The starting design was an antibody Fv of 222 residues, modeled against an HTH cro/C1-type domain-containing protein from Clostridium. The target sequence may represent just one domain of that protein.

Target: MNDLECSEFCKIIKCMKKTLWLWEFDRIIPHPNSIKKICDNFNVKLEYFDYYYKWYFSDYEKAFLKWKNKNNFSYEECALILNTYASTLSSFVHKKYKPSYEFYMKLKENGIIQN

Starting design: VH: EVQLQQSGPELVKPGASVKMSCKASGYTFTKYNMHWVKQKPGQGLEWIGYIVPVKGYTKYNEKFKGKATLTSDKSSSTAYMELSSLTSEDSAVYYCARNHDFDYWGQGTLVTVSA VL: DIVMTQSPATLSVTPGDRVSLSCRASQSVSSSLHWYRQKSHESPRLLIKYASTLESGIPSRFSGSGSGSDFTLSINSVEPEDVGVYYCQNSLGFPYTFGSGTKLEIK

Structure prediction before any mutation:
Amino acid sequence: MNDLECSEFCKIIKCMKKTLWLWEFDRIIPHPNSIKKICDNFNVKLEYFDYYYKWYFSDYEKAFLKWKNKNNFSYEECALILNTYASTLSSFVHKKYKPSYEFYMKLKENGIIQN
Amino acid sequence: EVQLQQSGPELVKPGASVKMSCKASGYTFTKYNMHWVKQKPGQGLEWIGYIVPVKGYTKYNEKFKGKATLTSDKSSSTAYMELSSLTSEDSAVYYCARNHDFDYWGQGTLVTVSA
Amino acid sequence: DIVMTQSPATLSVTPGDRVSLSCRASQSVSSSLHWYRQKSHESPRLLIKYASTLESGIPSRFSGSGSGSDFTLSINSVEPEDVGVYYCQNSLGFPYTFGSGTKLEIK
């Protein structure tokens, strides 16, 4: 990317990042697939917008399983810690549903996910 | 019915420690978290932390690390909070509250730190 | 820390009035927002959980709405026993944080 393209690219991405912050503040979180499309088109890392997006497209269950096994917690005990249901955690681990930003925040705030 | 019975008021000198209790009844103690909340006289509410009794897992508000210590006794269905190195800033009512949505509250324990 | 801003600080009303209490979070809490009422000399009581779910035993004149960062507690027809301080609480991110409260009083 040359200097002009980098300058214009940075302005566009900065505007998108500011708009993303406003959407989050206004209860609108862009869907991860939309962010990935933008990142692929502009060759930008997902974590520039939010680490949630980087995690969403990773083996996102691995950090939770590592934490669970390290502490020898059952799914029920994990549910108590994370304020959720054991069935939700089982579905998450088996990738039956895509993880929400709310669930990501539960993992992040408990130190299960590092940026 | 669910009840959280807290220990009585404490009058203590600066630099001392105090340990208060929250006895739970009417539900399975190990199936719910216990949170602790501080309220200075005439002021709002401040979250201290919680304990998961089944494994003794704790999480603290960083502001209260080193000040508060949360424990529990599964056999007596009782949660405890110890406050150390007391100062006048610790004079408050301290509540226990069940679960992450604080669906039941104890009646509060008044701690007064006076020289 | 997520800052919870409540307005107004004090609301003086007549019984039968419809009232709305505002709570704004400094960043999204999704729907992880609870409302409590604390009457004088009592412990707080859960009214609304997860922004809009009425807690069992709470009168239907209470309702909650909103998600993300902007939330409202509504009382359809205020009754004298509704006097007290109302708190909103972030339950998504640690530390859990409370608003400064809205005091509801009767004129």

All structures and binding changes here were computed rather than measured, and reflect how favorable each variant's predicted interface looked. Residues are numbered sequentially along each chain, not by an antibody scheme.

The heavy chain sat on the target helix carrying Glu77, Leu80 and Ile81. Heavy Asn33, Tyr50 and His100 hydrogen-bonded to its backbone, while heavy Val52, Val54, Lys55 and Tyr57 rested against it. The light chain covered a second helical patch, with light Ser30, Ser32, Leu92 and Phe94 spread across target Glu102, Met105 and Glu109. Each candidate was made from, and compared with, the best design up to that point, called the parent sequence.

With light G93S, the binder's predicted hold on the target was essentially unchanged. The glycine, in CDR-L3, had only grazed target Glu109, and serine did no more than brush Glu109 and Met105. A small side chain seemed to fit here without reaching far enough to be useful, and the mutation was not kept.

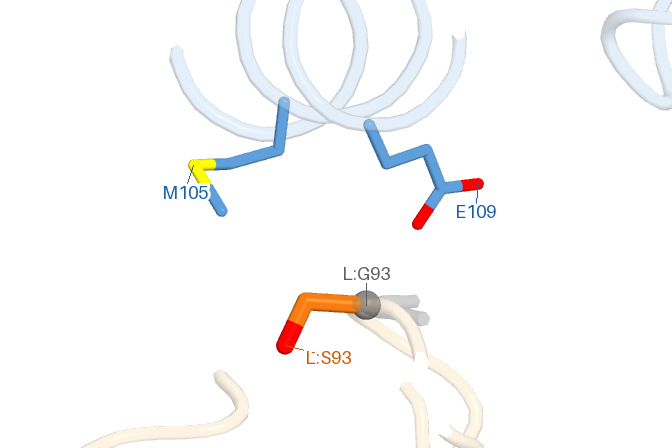
Light G93S beside target Met105 and Glu109, with the old side chain in gray, the new one in orange and target residues in blue. Only one of the repeated predictions is pictured each time, with dashes for its possible hydrogen bonds; the text counts only contacts that most of the models share.

The modeled complex suggested that light F94R loosened binding relative to the parent sequence. This CDR-L3 phenylalanine had lain against target Glu109 and hydrogen-bonded to it through its own backbone. Arginine might look like a natural partner for a glutamate, but the variant could not be placed reliably, so its contacts are unknown. Possibly the flat ring supplied packing that a flexible, charged chain could not.

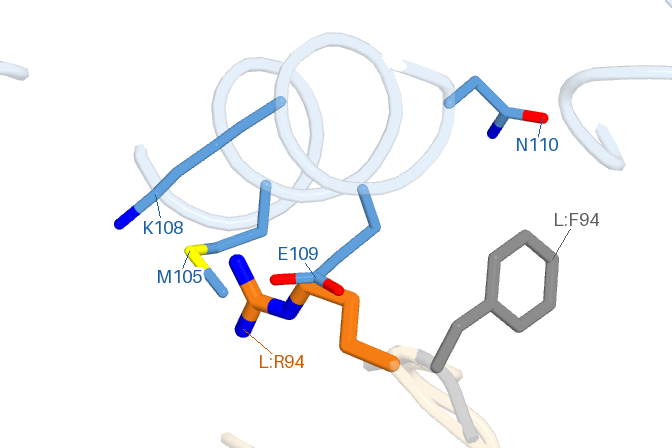
Light F94R laid onto the parent's pose, with target Met105, Lys108, Glu109 and Asn110.

Next came heavy Y57W, and predicted affinity worsened. In CDR-H2, the tyrosine had leaned on target Ile81, a good nonpolar partner for an aromatic ring. The tryptophan variant gave no trustworthy binding geometry. Its larger ring may have been awkward to accommodate, though there were no dependable contacts to confirm that.

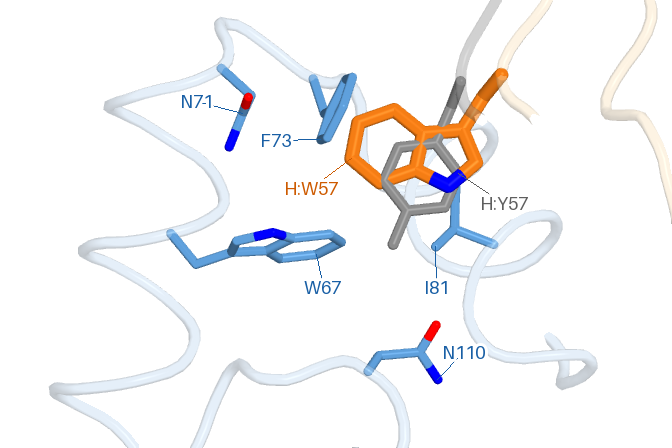
Heavy Y57W among target Trp67, Asn71, Phe73, Ile81 and Asn110.

The computed binding outcome for light L92G, set against the parent sequence, was a loss. Leucine at this CDR-L3 position had covered target Glu102 and Met105, and with glycine the placement of the binder became uncertain. Removing a side chain both takes away packing surface and frees the backbone, and either could have hurt.

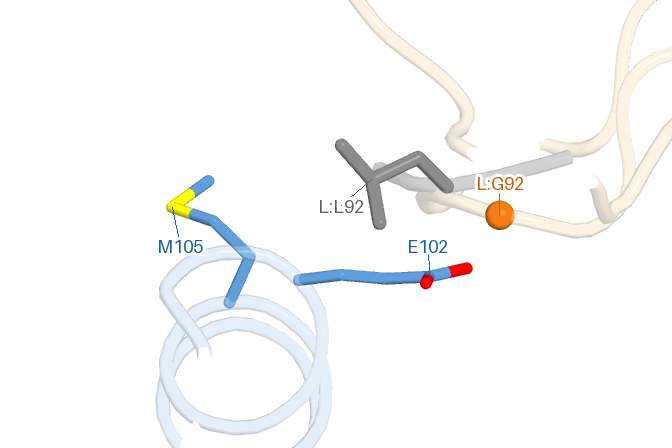
Light L92G with target Glu102 and Met105.

For the heavy Y57N candidate, the expected strength of binding shrank sharply. Asparagine is short and polar, with little to offer the greasy side chain of target Ile81, where the tyrosine had rested. Lost nonpolar contact is a reasonable guess at the cause, but the modeled complex was too uncertain to show it.

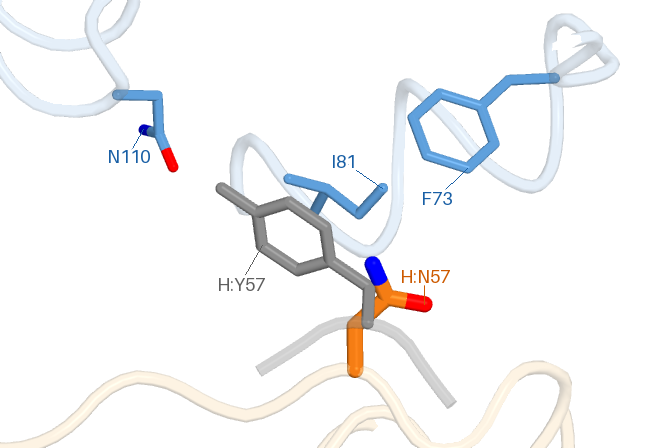
Heavy Y57N with target Phe73, Ile81 and Asn110.

With heavy Y57K, the binder's modeled hold also loosened greatly, and again no convincing arrangement emerged. Lysine has more reach than asparagine, but it is flexible, charged and lacks a flat face. Length alone apparently could not replace the tyrosine ring against target Ile81, and the starting design remained the parent sequence.

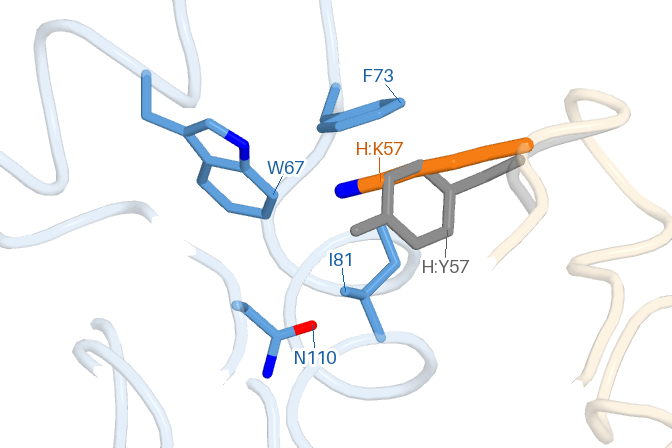
Heavy Y57K laid onto the parent's pose, with target Trp67, Phe73, Ile81 and Asn110.

The modeled complex suggested that light G93H tightened binding by a wide margin. Where glycine had hardly met target Glu109, histidine both pressed against it and formed a hydrogen bond to it. An imidazole ring can donate a hydrogen bond to a carboxylate while covering the carbons behind it, which may explain why it helped where the shorter serine had not.

The surrounding interface adjusted too. Heavy Asn33 settled against target Leu80, heavy Lys59 lost its hydrogen bond to the backbone of target Glu109, and light Leu92 eased off target Glu102. This candidate became the parent sequence.

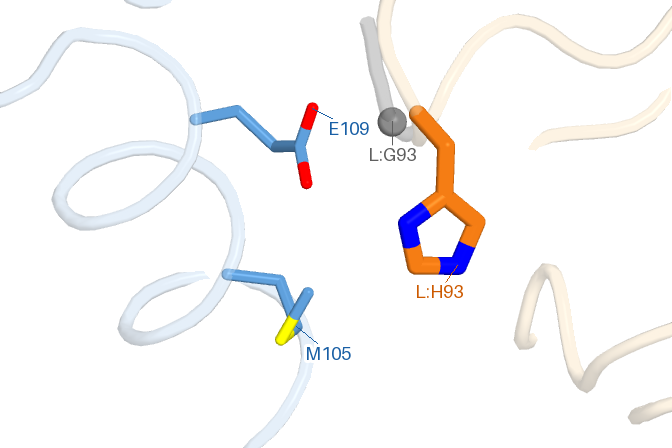
Light G93H with target Met105 and Glu109.

Heavy Y57L followed, and predicted affinity fell steeply. In the new parent, the tyrosine touched target Phe73 as well as Ile81, and leucine kept both partners, so the local contacts did not explain the drop. The losses appeared elsewhere: heavy Lys55 let go of target Phe73 and the backbone of Asn72, and light Tyr50 lost a hydrogen bond that the parent made to target Asn83. Heavy Tyr57 may therefore have helped to seat the wider interface in a way that a branched hydrophobe could not.

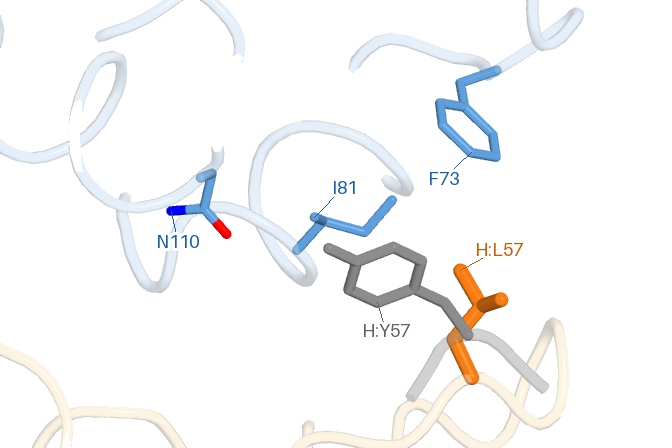
Heavy Y57L with target Phe73, Ile81 and Asn110.

For light S30F, the predicted binding outcome was a gain over the parent sequence. The CDR-L1 serine was by now only skimming target Glu102, whereas phenylalanine lay against both Tyr101 and Glu102. The ring probably made use of uncovered surface, since a tyrosine and the carbon stem of a glutamate both suit aromatic packing. The mutation was carried forward alongside light His93.

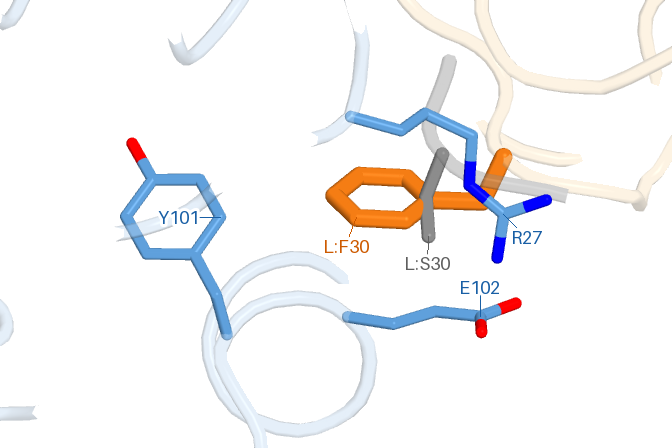
Light S30F with target Arg27, Tyr101 and Glu102.

For the heavy V52I candidate, computed binding strength stayed about level. Valine in CDR-H2 had contacted target Leu80, and the slightly longer isoleucine reached Ile81 as well. Meanwhile, heavy Asn33 stopped packing against target Leu80. The gain and the loss may have canceled, and the parent sequence kept its valine.

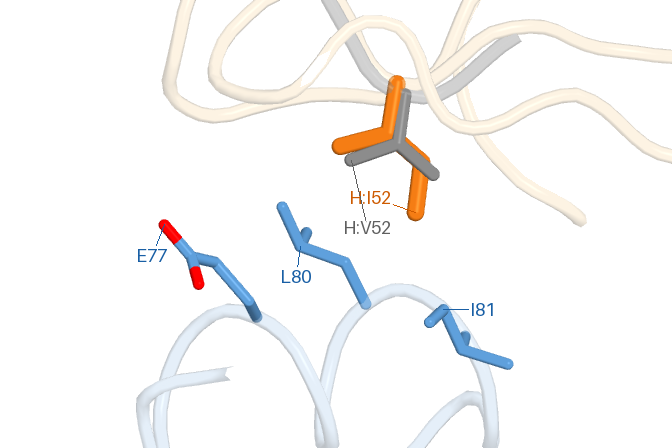
Heavy V52I with target Glu77, Leu80 and Ile81.

With heavy T30N, the expected hold on the target hardly moved. This CDR-H1 position lay at the fringe of the interface, where threonine and asparagine alike made only glancing contact with target Leu80. Exchanging small polar residues there presumably gave the target little to respond to, and threonine stayed.

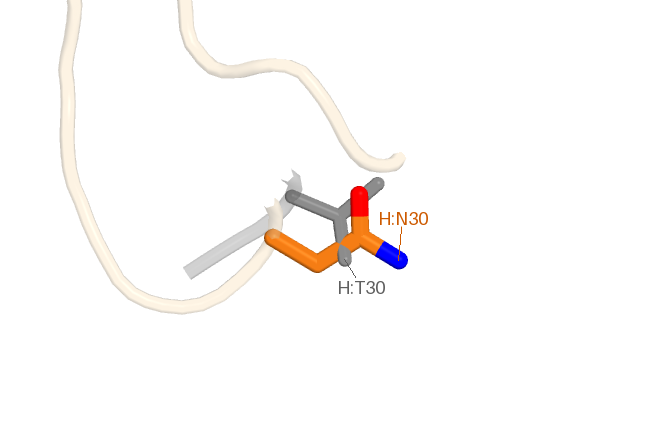
Heavy T30N, with no target residue near enough to be drawn.

The modeled complex suggested that light Y50Q left binding much as it was in the parent sequence. The CDR-L2 tyrosine had hydrogen-bonded to target Asn83, while glutamine found no consistent partner. That bond seemed to be worth little, as often happens when water can satisfy the same groups. The mutation was not adopted.

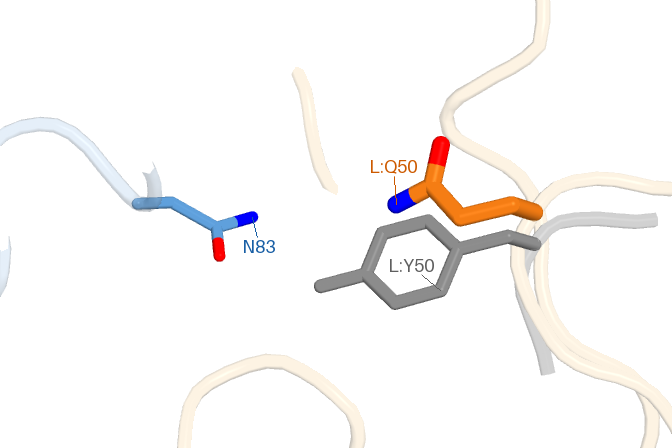
Light Y50Q with target Asn83.

Then came light F30W, and predicted affinity declined. Phenylalanine had sat on target Tyr101 and Glu102. Tryptophan kept Tyr101 but left Glu102, reaching instead to target Glu24, Arg27 and Ile29. Touching more of the target did not mean fitting it better, and the bulkier ring may have been unable to occupy the spot that suited phenylalanine. Light Phe30 stayed.

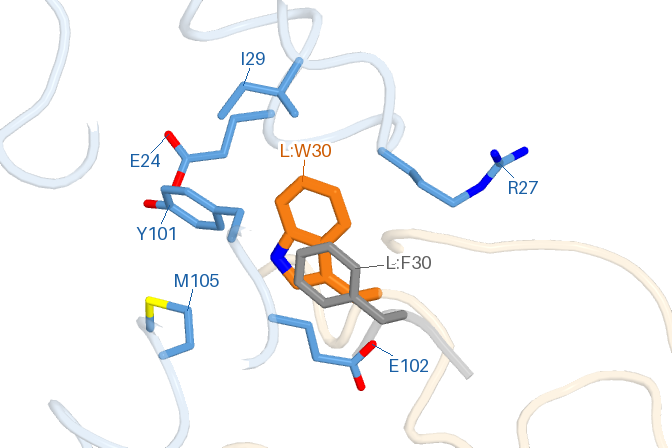
Light F30W among target Glu24, Arg27, Ile29, Tyr101, Glu102 and Met105.

The modeled binding outcome for light L92S was a loss against the parent sequence. Leucine, which in this parent rested on target Lys106, gave way to a serine that only brushed target Glu102 and Glu109. Light His93 also lost its packing against target Glu109, and light Tyr50 its hydrogen bond to target Asn83. Together with the glycine result, this suggested that light position 92 needed bulk, perhaps partly to support its neighbor. Leucine was retained.

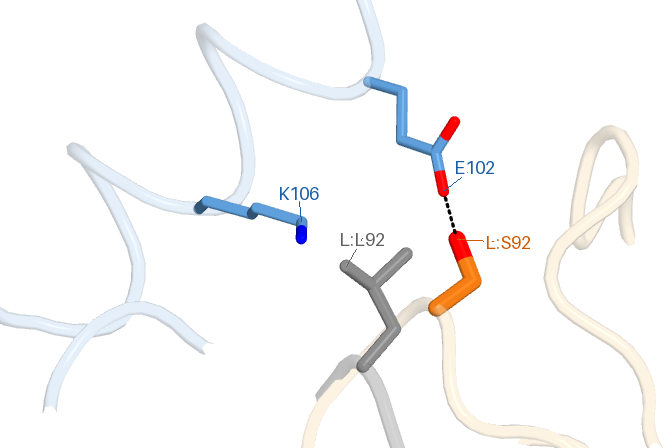
Light L92S with target Glu102 and Lys106.

For the candidate combining heavy N33P, light F30G and light H93S, predicted binding strength dropped a long way. In CDR-H1, heavy Asn33 had packed against target Leu80 and hydrogen-bonded to its backbone, whereas proline, which has no donor, scarcely reached it. Light Gly30 gave up the ring's contacts with target Tyr101 and Glu102 for a faint touch on Arg27. Light Ser93 still lay against target Glu109 but made no hydrogen bond to it, and light Ser32 lost its bond to target Glu102.

There were new contacts as well: heavy Val52 met target Ile81, heavy Tyr57 hydrogen-bonded to target Asn110, and heavy Lys59 regained the backbone of target Glu109. These evidently did not compensate. The blame could not be divided among the three mutations, and none was kept.

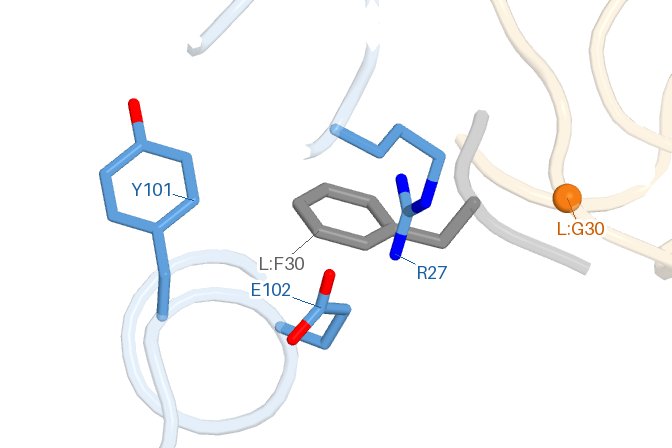
Light F30G with target Arg27, Tyr101 and Glu102.

With heavy V54I, heavy K55N and light L92F together, the binder's predicted hold tightened. In CDR-H2, heavy Ile54 rested on target Glu77 just as valine had. Heavy Asn55 stayed against target Phe73 and Glu77, though without the lysine's salt bridge to Glu77 or its hydrogen bond to the backbone of Asn72. Light Phe92 kept the leucine's contact with target Lys106 and spread over Glu102, Met105 and Glu109. Nearby, light Phe30 picked up target Met105, while light Ser32 lost its hydrogen bond to target Glu102.

Broader aromatic coverage of that helix is a plausible explanation, and agrees with the poor showing of small residues at light position 92. However, none of these mutations was tried alone, so the gain belonged to the set. All three were carried forward.

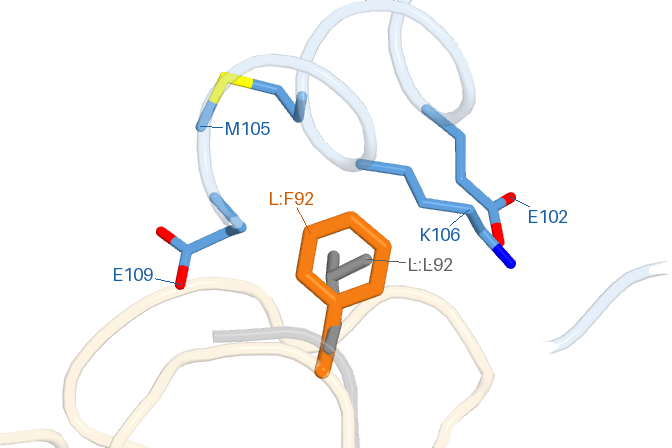
Light L92F with target Glu102, Met105, Lys106 and Glu109.

That candidate was the best design overall, carrying heavy V54I and K55N with light S30F, L92F and G93H. It was predicted to bind far better than the starting design, and its interface was modeled with confidence.

Final design: VH: EVQLQQSGPELVKPGASVKMSCKASGYTFTKYNMHWVKQKPGQGLEWIGYIVPINGYTKYNEKFKGKATLTSDKSSSTAYMELSSLTSEDSAVYYCARNHDFDYWGQGTLVTVSA VL: DIVMTQSPATLSVTPGDRVSLSCRASQSVFSSLHWYRQKSHESPRLLIKYASTLESGIPSRFSGSGSGSDFTLSINSVEPEDVGVYYCQNSFHFPYTFGSGTKLEIK

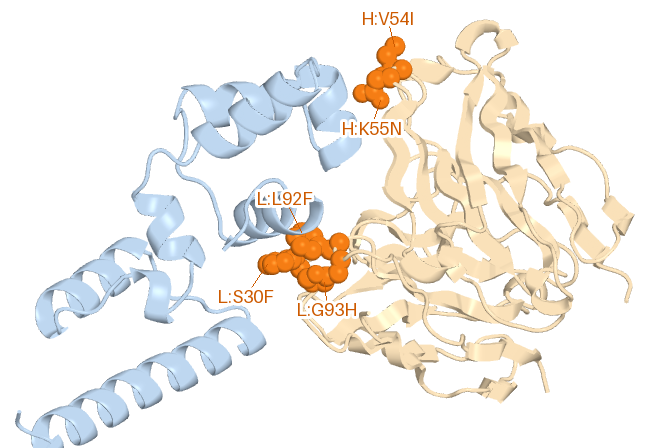
The whole final complex, with the target in pale blue, the binder in pale orange and side chains that differ from the start as orange spheres.

On the target surface running from Tyr101 to Glu109, the predictions favored rings of the appropriate size. The clearest gain came from histidine at light 93, which offered target Glu109 both packing and a hydrogen bond. Phenylalanine was preferred at light 30, against target Tyr101 and Glu102, and at light 94, against target Glu109. Light 92 called for a substantial hydrophobic side chain, either leucine or, as part of the best combination, phenylalanine.

Around target Leu80 and Ile81, the predictions favored tyrosine at heavy 57 over every replacement tried. The best design also preserved the hydrogen bonds from heavy Asn33, Tyr50 and His100 to the target backbone, although their individual worth was never isolated. Heavy 30, heavy 52 and light 50 each tolerated the one substitution tried, and the salt bridge from heavy 55 was dispensable in the final combination.

The changes to avoid, by these predictions, were shrinking light 92 to glycine or serine, putting arginine at light 94 despite the nearby target glutamate, removing the ring at heavy 57, and stepping up to tryptophan at either heavy 57 or light 30.